Designing a nanobody against the periplasmic mercury ion-binding protein of Psychromonas

Target sequence: MKKIFIILSLLMMANISLAAEQTVSLNVPTMTCPVCPFTVEKALKGVDGVISADVSFVGKMAKVTFDDQKITAAALTAATKNAGYPSTLKN

Starting nanobody, numbered sequentially rather than by an antibody scheme: QVQLVESGGGLVQPGGSLRLSCAASGSSENIISMGWYRQAPGKQRELVAHITSKGGAEYADSVKGRFTISRDNAKNTVYLQMNSLKPEDTAVYYCNEHRLIGDDYGGVDLYYESSWGQGTQVTVSS

Backbone model:
Amino acid sequence: MKKIFIILSLLMMANISLAAEQTVSLNVPTMTCPVCPFTVEKALKGVDGVISADVSFVGKMAKVTFDDQKITAAALTAATKNAGYPSTLKN
Amino acid sequence: QVQLVESGGGLVQPGGSLRLSCAASGSSENIISMGWYRQAPGKQRELVAHITSKGGAEYADSVKGRFTISRDNAKNTVYLQMNSLKPEDTAVYYCNEHRLIGDDYGGVDLYYESSWGQGTQVTVSS
Repeated sequence: MKKIFIILSLLMMANISLAAEQTVSLNVPTMTCPVCPFTVEKALKGVDGVISADVSFVGKMAKVTFDDQKITAAALTAATKNAGYPSTLKN
Repeated sequence: QVQLVESGGGLVQPGGSLRLSCAASGSSENIISMGWYRQAPGKQRELVAHITSKGGAEYADSVKGRFTISRDNAKNTVYLQMNSLKPEDTAVYYCNEHRLIGDDYGGVDLYYESSWGQGTQVTVSS
């Protein structure tokens, strides 16, 4: 009885977290200039918990990898909005 | 101050190829973006291709798979290889660059200057 309970507890702990990183895409339709992506990138990378940000001018999009233990996607859209580039989460 | 000198334009038959060059004179230390725009008669200037100091290249949908932008950092030169040319590609092609000149000290604002070349004519006609 106790040995089975300990084994079940160990299995649950092994399945708690495999990765803390998430990658999301943001639509950023107001990036209408070829240097706009640098401002958006700076705003995203300024958020504590962002690991990387890849911003596309032609695609009007930012692909962001972040520590989901520190922040949520809402922090990302807030950062771009505060920089003057409102964004929405894609899919 | 940066000056841009374009070359490589000309008259070519449909299906042909041209390679445009744009040499930037002066210091390129702060050049963060270079690109090609085109303007056909009676139309607005449109982006064709752009490349950043990080080496990422992006293209207008109308030229994807036919045009390739590249940069030679040692020569401060950007190239546009244009293949499978069509009559609709007829335009004056302009080189453009952006340089970082400052920021707002701890904010997110970045200040840029840009320069344009004088343009080179590309004509695709039989």

All structures here are computed rather than measured, so every effect on binding is a prediction.

1. What does D103→Y + D109→H do to a starting nanobody whose contacts cannot be modelled reliably? Predicted affinity rises, and this variant becomes the template, the design on which further changes are made. In the CDR3 loop, Y103 now rests against target K42, while H109 meets target T39 and A83 and hydrogen-bonds to the A83 backbone. Rings probably offer this surface better packing than the small, charged aspartates did.

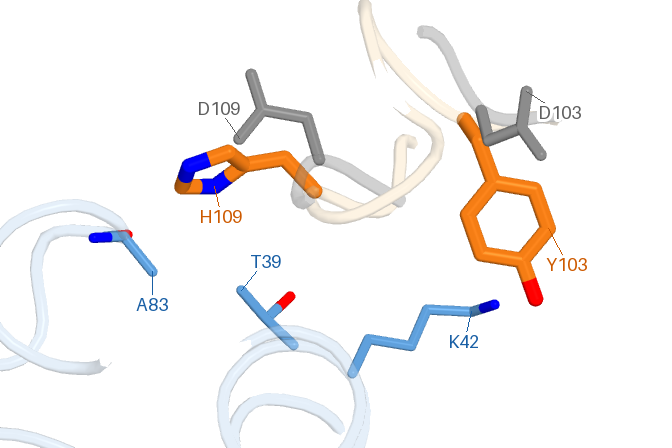
D109→H and D103→Y beside target T39, K42 and A83, with old side chains gray, new ones orange and target residues blue. Here and below, any dashes link polar atoms that lie close in one sampled model; a bond that most other predictions lack is treated as absent in the text.

2. In CDR1, S33 grazes target P34 and V35; in CDR2, E58 hydrogen-bonds to target S56 and the backbone of F57 and V58. How does S33→G + E58→V fare? Predicted affinity falls sharply, and the template stays. No reliable binding arrangement emerges. Valine's side chain cannot make glutamate's hydrogen bonds, a plausible cause, though glycine may contribute.

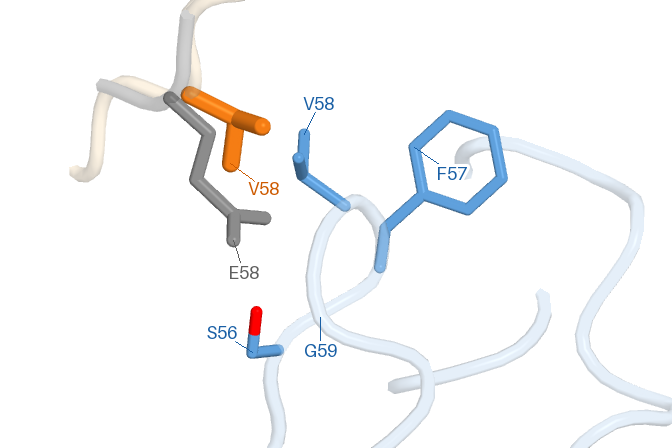
E58→V overlaid on the template's pose, near target S56, F57, V58 and G59.

3. What if that light contact with target P34 and V35 is altered by S33→L alone? This brings a large rise in predicted affinity and a new template. Leucine sits firmly against both residues, suggesting that this nonpolar patch rewards a larger hydrophobic partner. That apparently outweighs losing binder I32's contact with target V35 and binder K54's salt bridge to target E41.

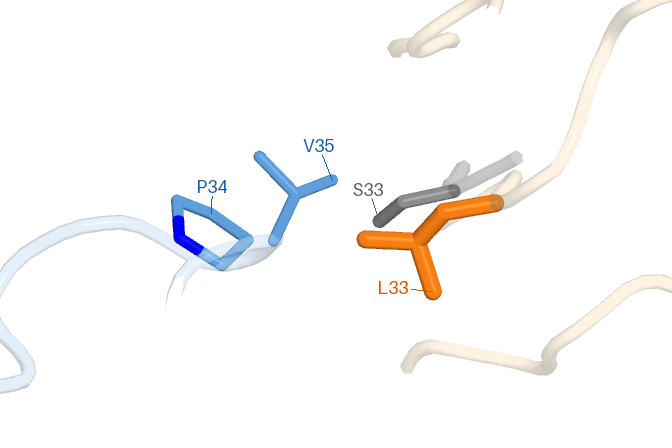
S33→L beside target P34 and V35.

4. Binder H109 touches target T39 and bonds to the backbone of target A83. What follows from restoring aspartate with H109→D? Predicted affinity falls, so histidine stays. Aspartate finds no lasting partner, and binder Y103 and V108 lose contact with target K42 and A43, respectively. Histidine seems to anchor the surrounding loop as well as making its own contacts.

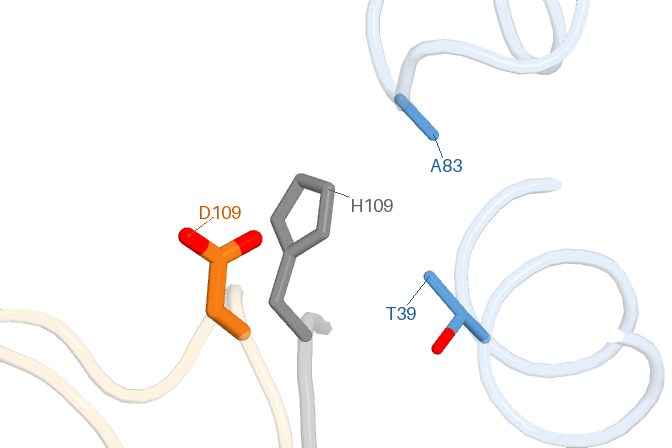
H109→D beside target T39 and A83.

5. Binder L33 covers target P34 and V35, binder E58 bonds to target S56 through V58, and L110 in CDR3 lies against target V35 and F38. Where does L33→N + E58→D + L110→I lead? To a steep fall in predicted affinity, leaving the template unchanged. The nanobody can no longer be placed with confidence. Aspartate may be too short to reach glutamate's partners, but the three effects cannot be separated.

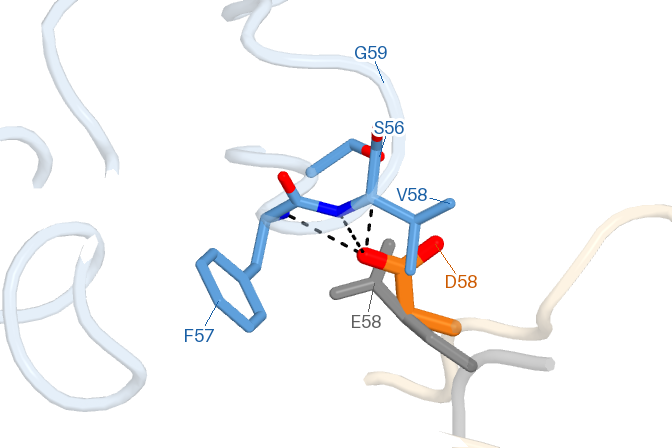
E58→D near target S56, F57, V58 and G59.

6. What about L33→N + Y59→L + Y112→W, where L33 meets target P34 and V35, Y59 in CDR2 brushes target V58, and Y112 in CDR3 touches target V35? Predicted affinity falls, and the variant is dropped. All three positions keep their partners, and binder I32 regains target V35, so the contacts do not explain the loss. One possibility is that polar asparagine suits the nonpolar patch less well than leucine.

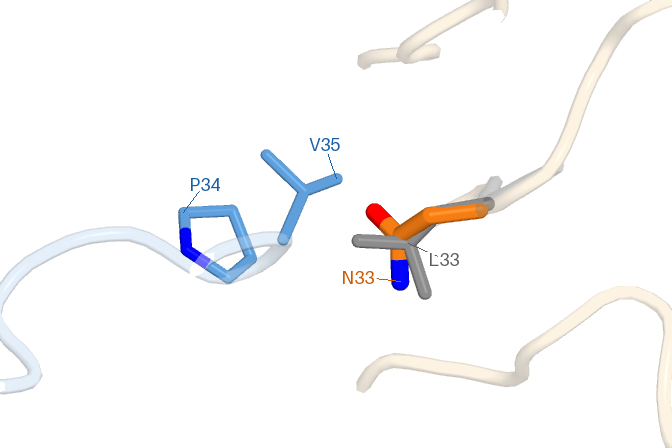
L33→N beside target P34 and V35.

7. In CDR3, V108 touches target A43 and bonds through its backbone to target T39. With binder E58 holding target S56 through V58 and binder Y112 on target V35, what comes of E58→T + V108→W + Y112→F? Predicted affinity falls far below that of the template, which is kept. There is no dependable model of the complex. Threonine's short reach or tryptophan's bulk could be responsible.

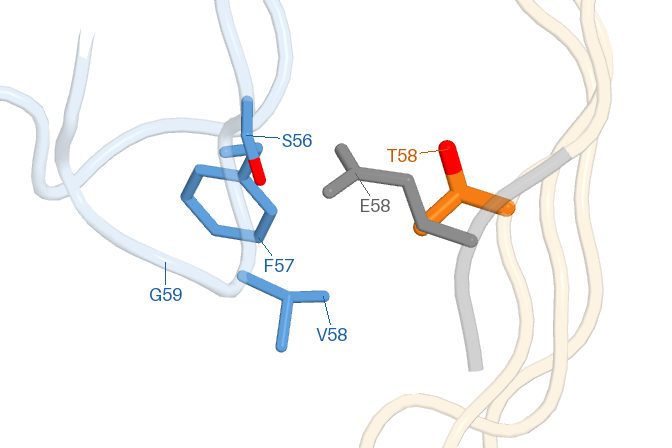
E58→T near target S56, F57, V58 and G59.

8. Does Y112→F matter on its own, removing just the hydroxyl from the ring that touches target V35? Predicted affinity holds about level, and the template keeps tyrosine. Phenylalanine reaches target V35 and F38, and binder H50 picks up target P34, while binder Y103 and H109 let go of target K42 and T39. The hydroxyl appears dispensable.

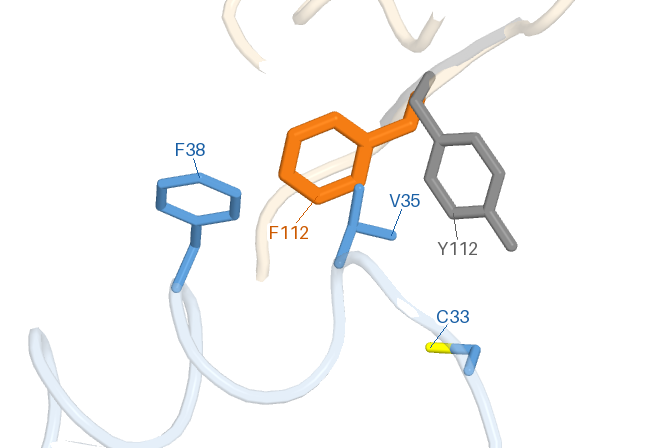
Y112→F among target C33, V35 and F38.

9. Binder L110 leans on target V35 and F38. What happens when L110→K puts a charge there? Predicted affinity falls, and leucine is retained. Lysine only skims target T39. Although binder H50 gains target P34, CDR3 loses packing contacts with target K42, A43 and T39. A charged tip is probably a poor substitute for leucine beside two hydrophobic side chains.

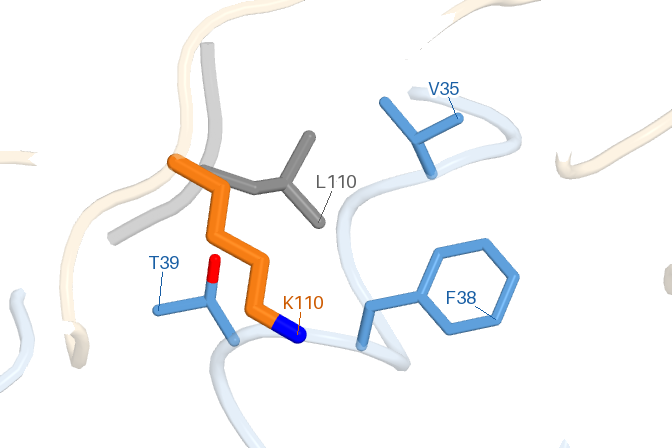
L110→K near target V35, F38 and T39.

10. In CDR2, T52 contacts target F38 and Y59 brushes target V58; in CDR3, H98 lies on target P34 and V35. How does T52→K + Y59→E + H98→F compare? Predicted affinity rises, and all three changes enter the template. K52 keeps target F38 and adds a hydrogen bond to the target V55 backbone, E59 remains peripheral, and F98 keeps histidine's partners. Binder L33 also gains target F38, while binder E58 stops packing against target F57. The added bond and the less polar ring may both help, but neither is tested alone here.

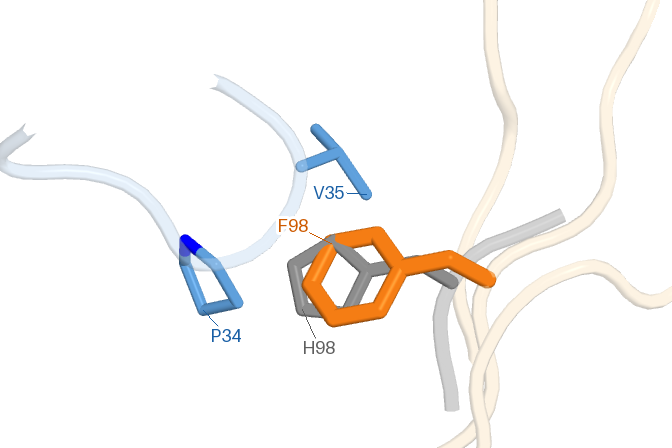
H98→F beside target P34 and V35.

11. Binder E58 still hydrogen-bonds to target S56 and the backbone of F57 and V58. What is the effect of E58→Q, similar in shape but uncharged? Predicted affinity falls steeply, so glutamate stays. Glutamine has the same partners, and binder V108 even gains a backbone bond to target T39, so the contacts give no explanation. Perhaps a charged carboxylate accepts stronger hydrogen bonds from backbone NH groups than a neutral amide can.

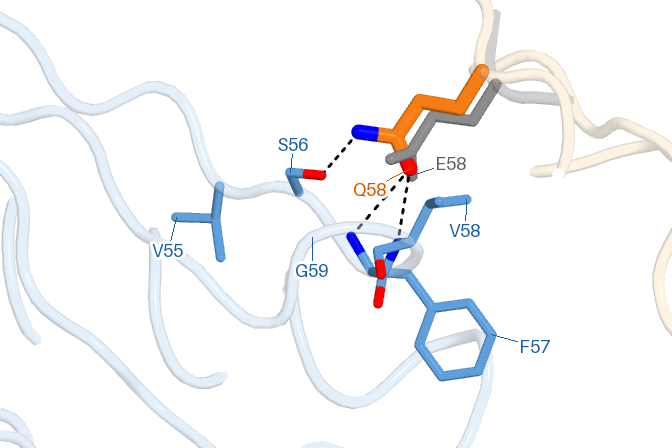
E58→Q along target V55 through G59.

12. Binder L33 now touches target P34 and F38, H50 in CDR2 meets target F57, and binder L110 rests on target F38. What does L33→I + H50→T + L110→Y yield? A large fall in predicted affinity, and none of the changes is kept. Those contacts persist and Y110 adds target K42, as CDR3 gains some contacts and loses others. Binder K52 also loses its bond to target V55. The new shapes may shift the fit unfavorably, though no single change can be blamed.

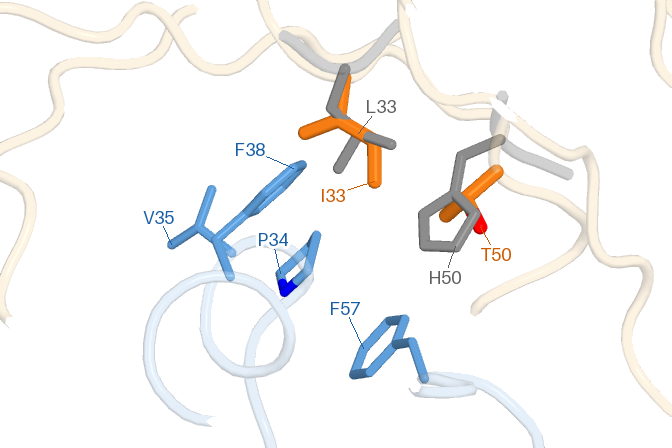
L33→I and H50→T near target P34, V35, F38 and F57.

13. Binder K52 engages target F38 and V55, binder F98 covers target P34 and V35, and binder Y112 shares target V35. How does the interface respond to K52→M + F98→M + Y112→V? Predicted affinity falls heavily, and the template stands. The new side chains keep the same packing partners, but the bond to target V55 disappears and binder L33 leaves target F38. Losing that bond, two broad aromatic surfaces, or both could account for it.

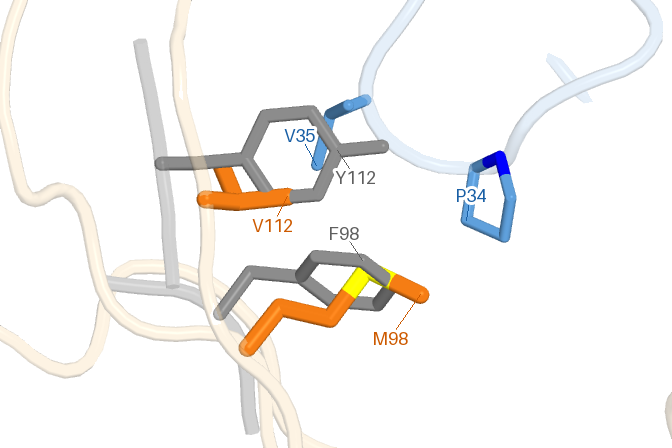
F98→M and Y112→V beside target P34 and V35.

14. What of E58→D + F98→E + Y103→P, which replaces, in order, the partners of target S56 through V58, of P34 and V35, and of K42? The fall in predicted affinity is large, and the variant is set aside. With no trustworthy placement to inspect, the suspects are a shortened acid, a charge on a nonpolar patch and a proline constraining CDR3.

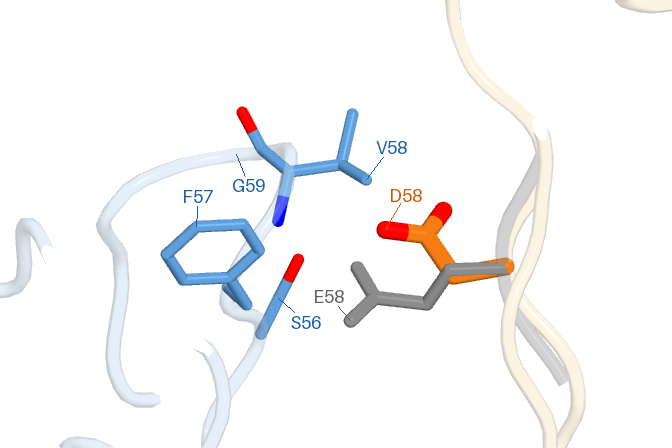
E58→D overlaid on the template's pose, near target S56 through G59.

15. Binder K52 lies along target F38 and bonds to the target V55 backbone. What does reversing its charge with K52→E do? Predicted affinity falls sharply, so lysine remains. The complex has no convincing arrangement. A glutamate side chain cannot donate a hydrogen bond to a backbone carbonyl, and nearby target E41 may repel it.

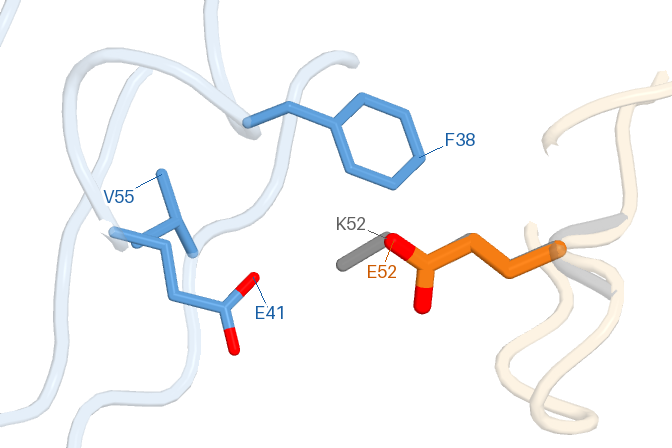
K52→E overlaid on the template's pose, near target F38, E41 and V55.

16. With binder E58 bonded to target S56 through V58 and binder L110 against target F38, how does E58→V + L110→A turn out? Predicted affinity falls a long way, and the template is unchanged. The nanobody's position becomes uncertain, plausibly because valine removes hydrogen bonds while alanine removes hydrophobic surface.

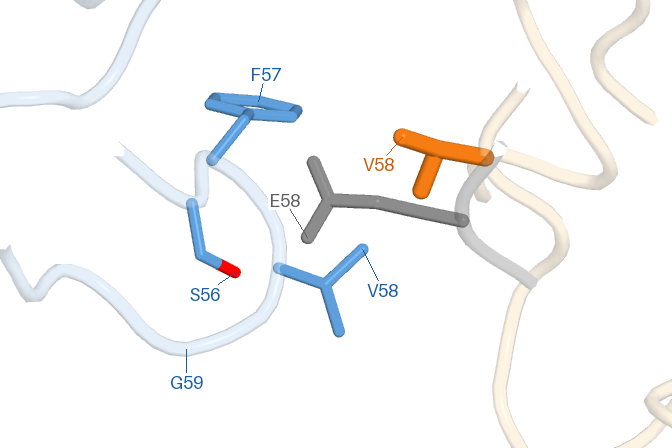
E58→V near target S56, F57, V58 and G59.

The best design overall is variant 10, which carries S33→L + T52→K + Y59→E + H98→F + D103→Y + D109→H. Its interface is modelled with confidence, and its predicted affinity is far above that of the start.

Final sequence: QVQLVESGGGLVQPGGSLRLSCAASGSSENIILMGWYRQAPGKQRELVAHIKSKGGAEEADSVKGRFTISRDNAKNTVYLQMNSLKPEDTAVYYCNEFRLIGYDYGGVHLYYESSWGQGTQVTVSS

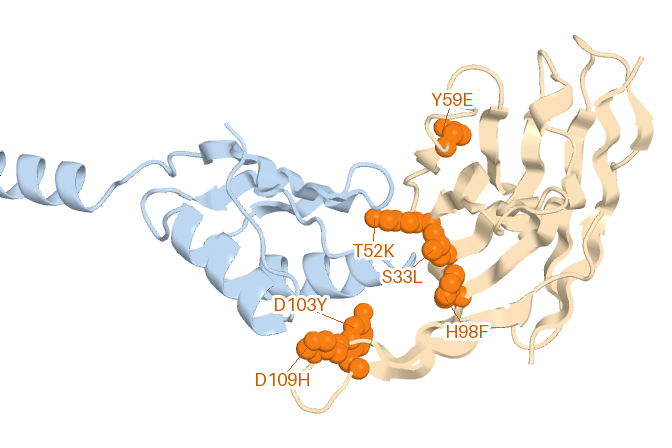
The final complex, with the target pale blue, the binder pale orange and side chains that differ from the start shown as orange spheres.

The predictions favor hydrophobic cover over target P34, V35 and F38: leucine at binder positions 33 and 110, tyrosine or phenylalanine at 112 and, less certainly, phenylalanine at 98. Around that patch, they favor side chains that hydrogen-bond to the target's backbone: glutamate at 58 for target F57 and V58, lysine at 52 for target V55, and histidine at 109 for target A83. Binder Y103 adds packing against target K42, though neither it nor binder E59 is tested alone.

The predictions argue against small or polar residues at binder position 33, a positive charge at 110, and acids at 52 or 109. Above all, they favor keeping binder E58: every variant that replaces it has much lower predicted affinity, even when glutamine preserves its contacts.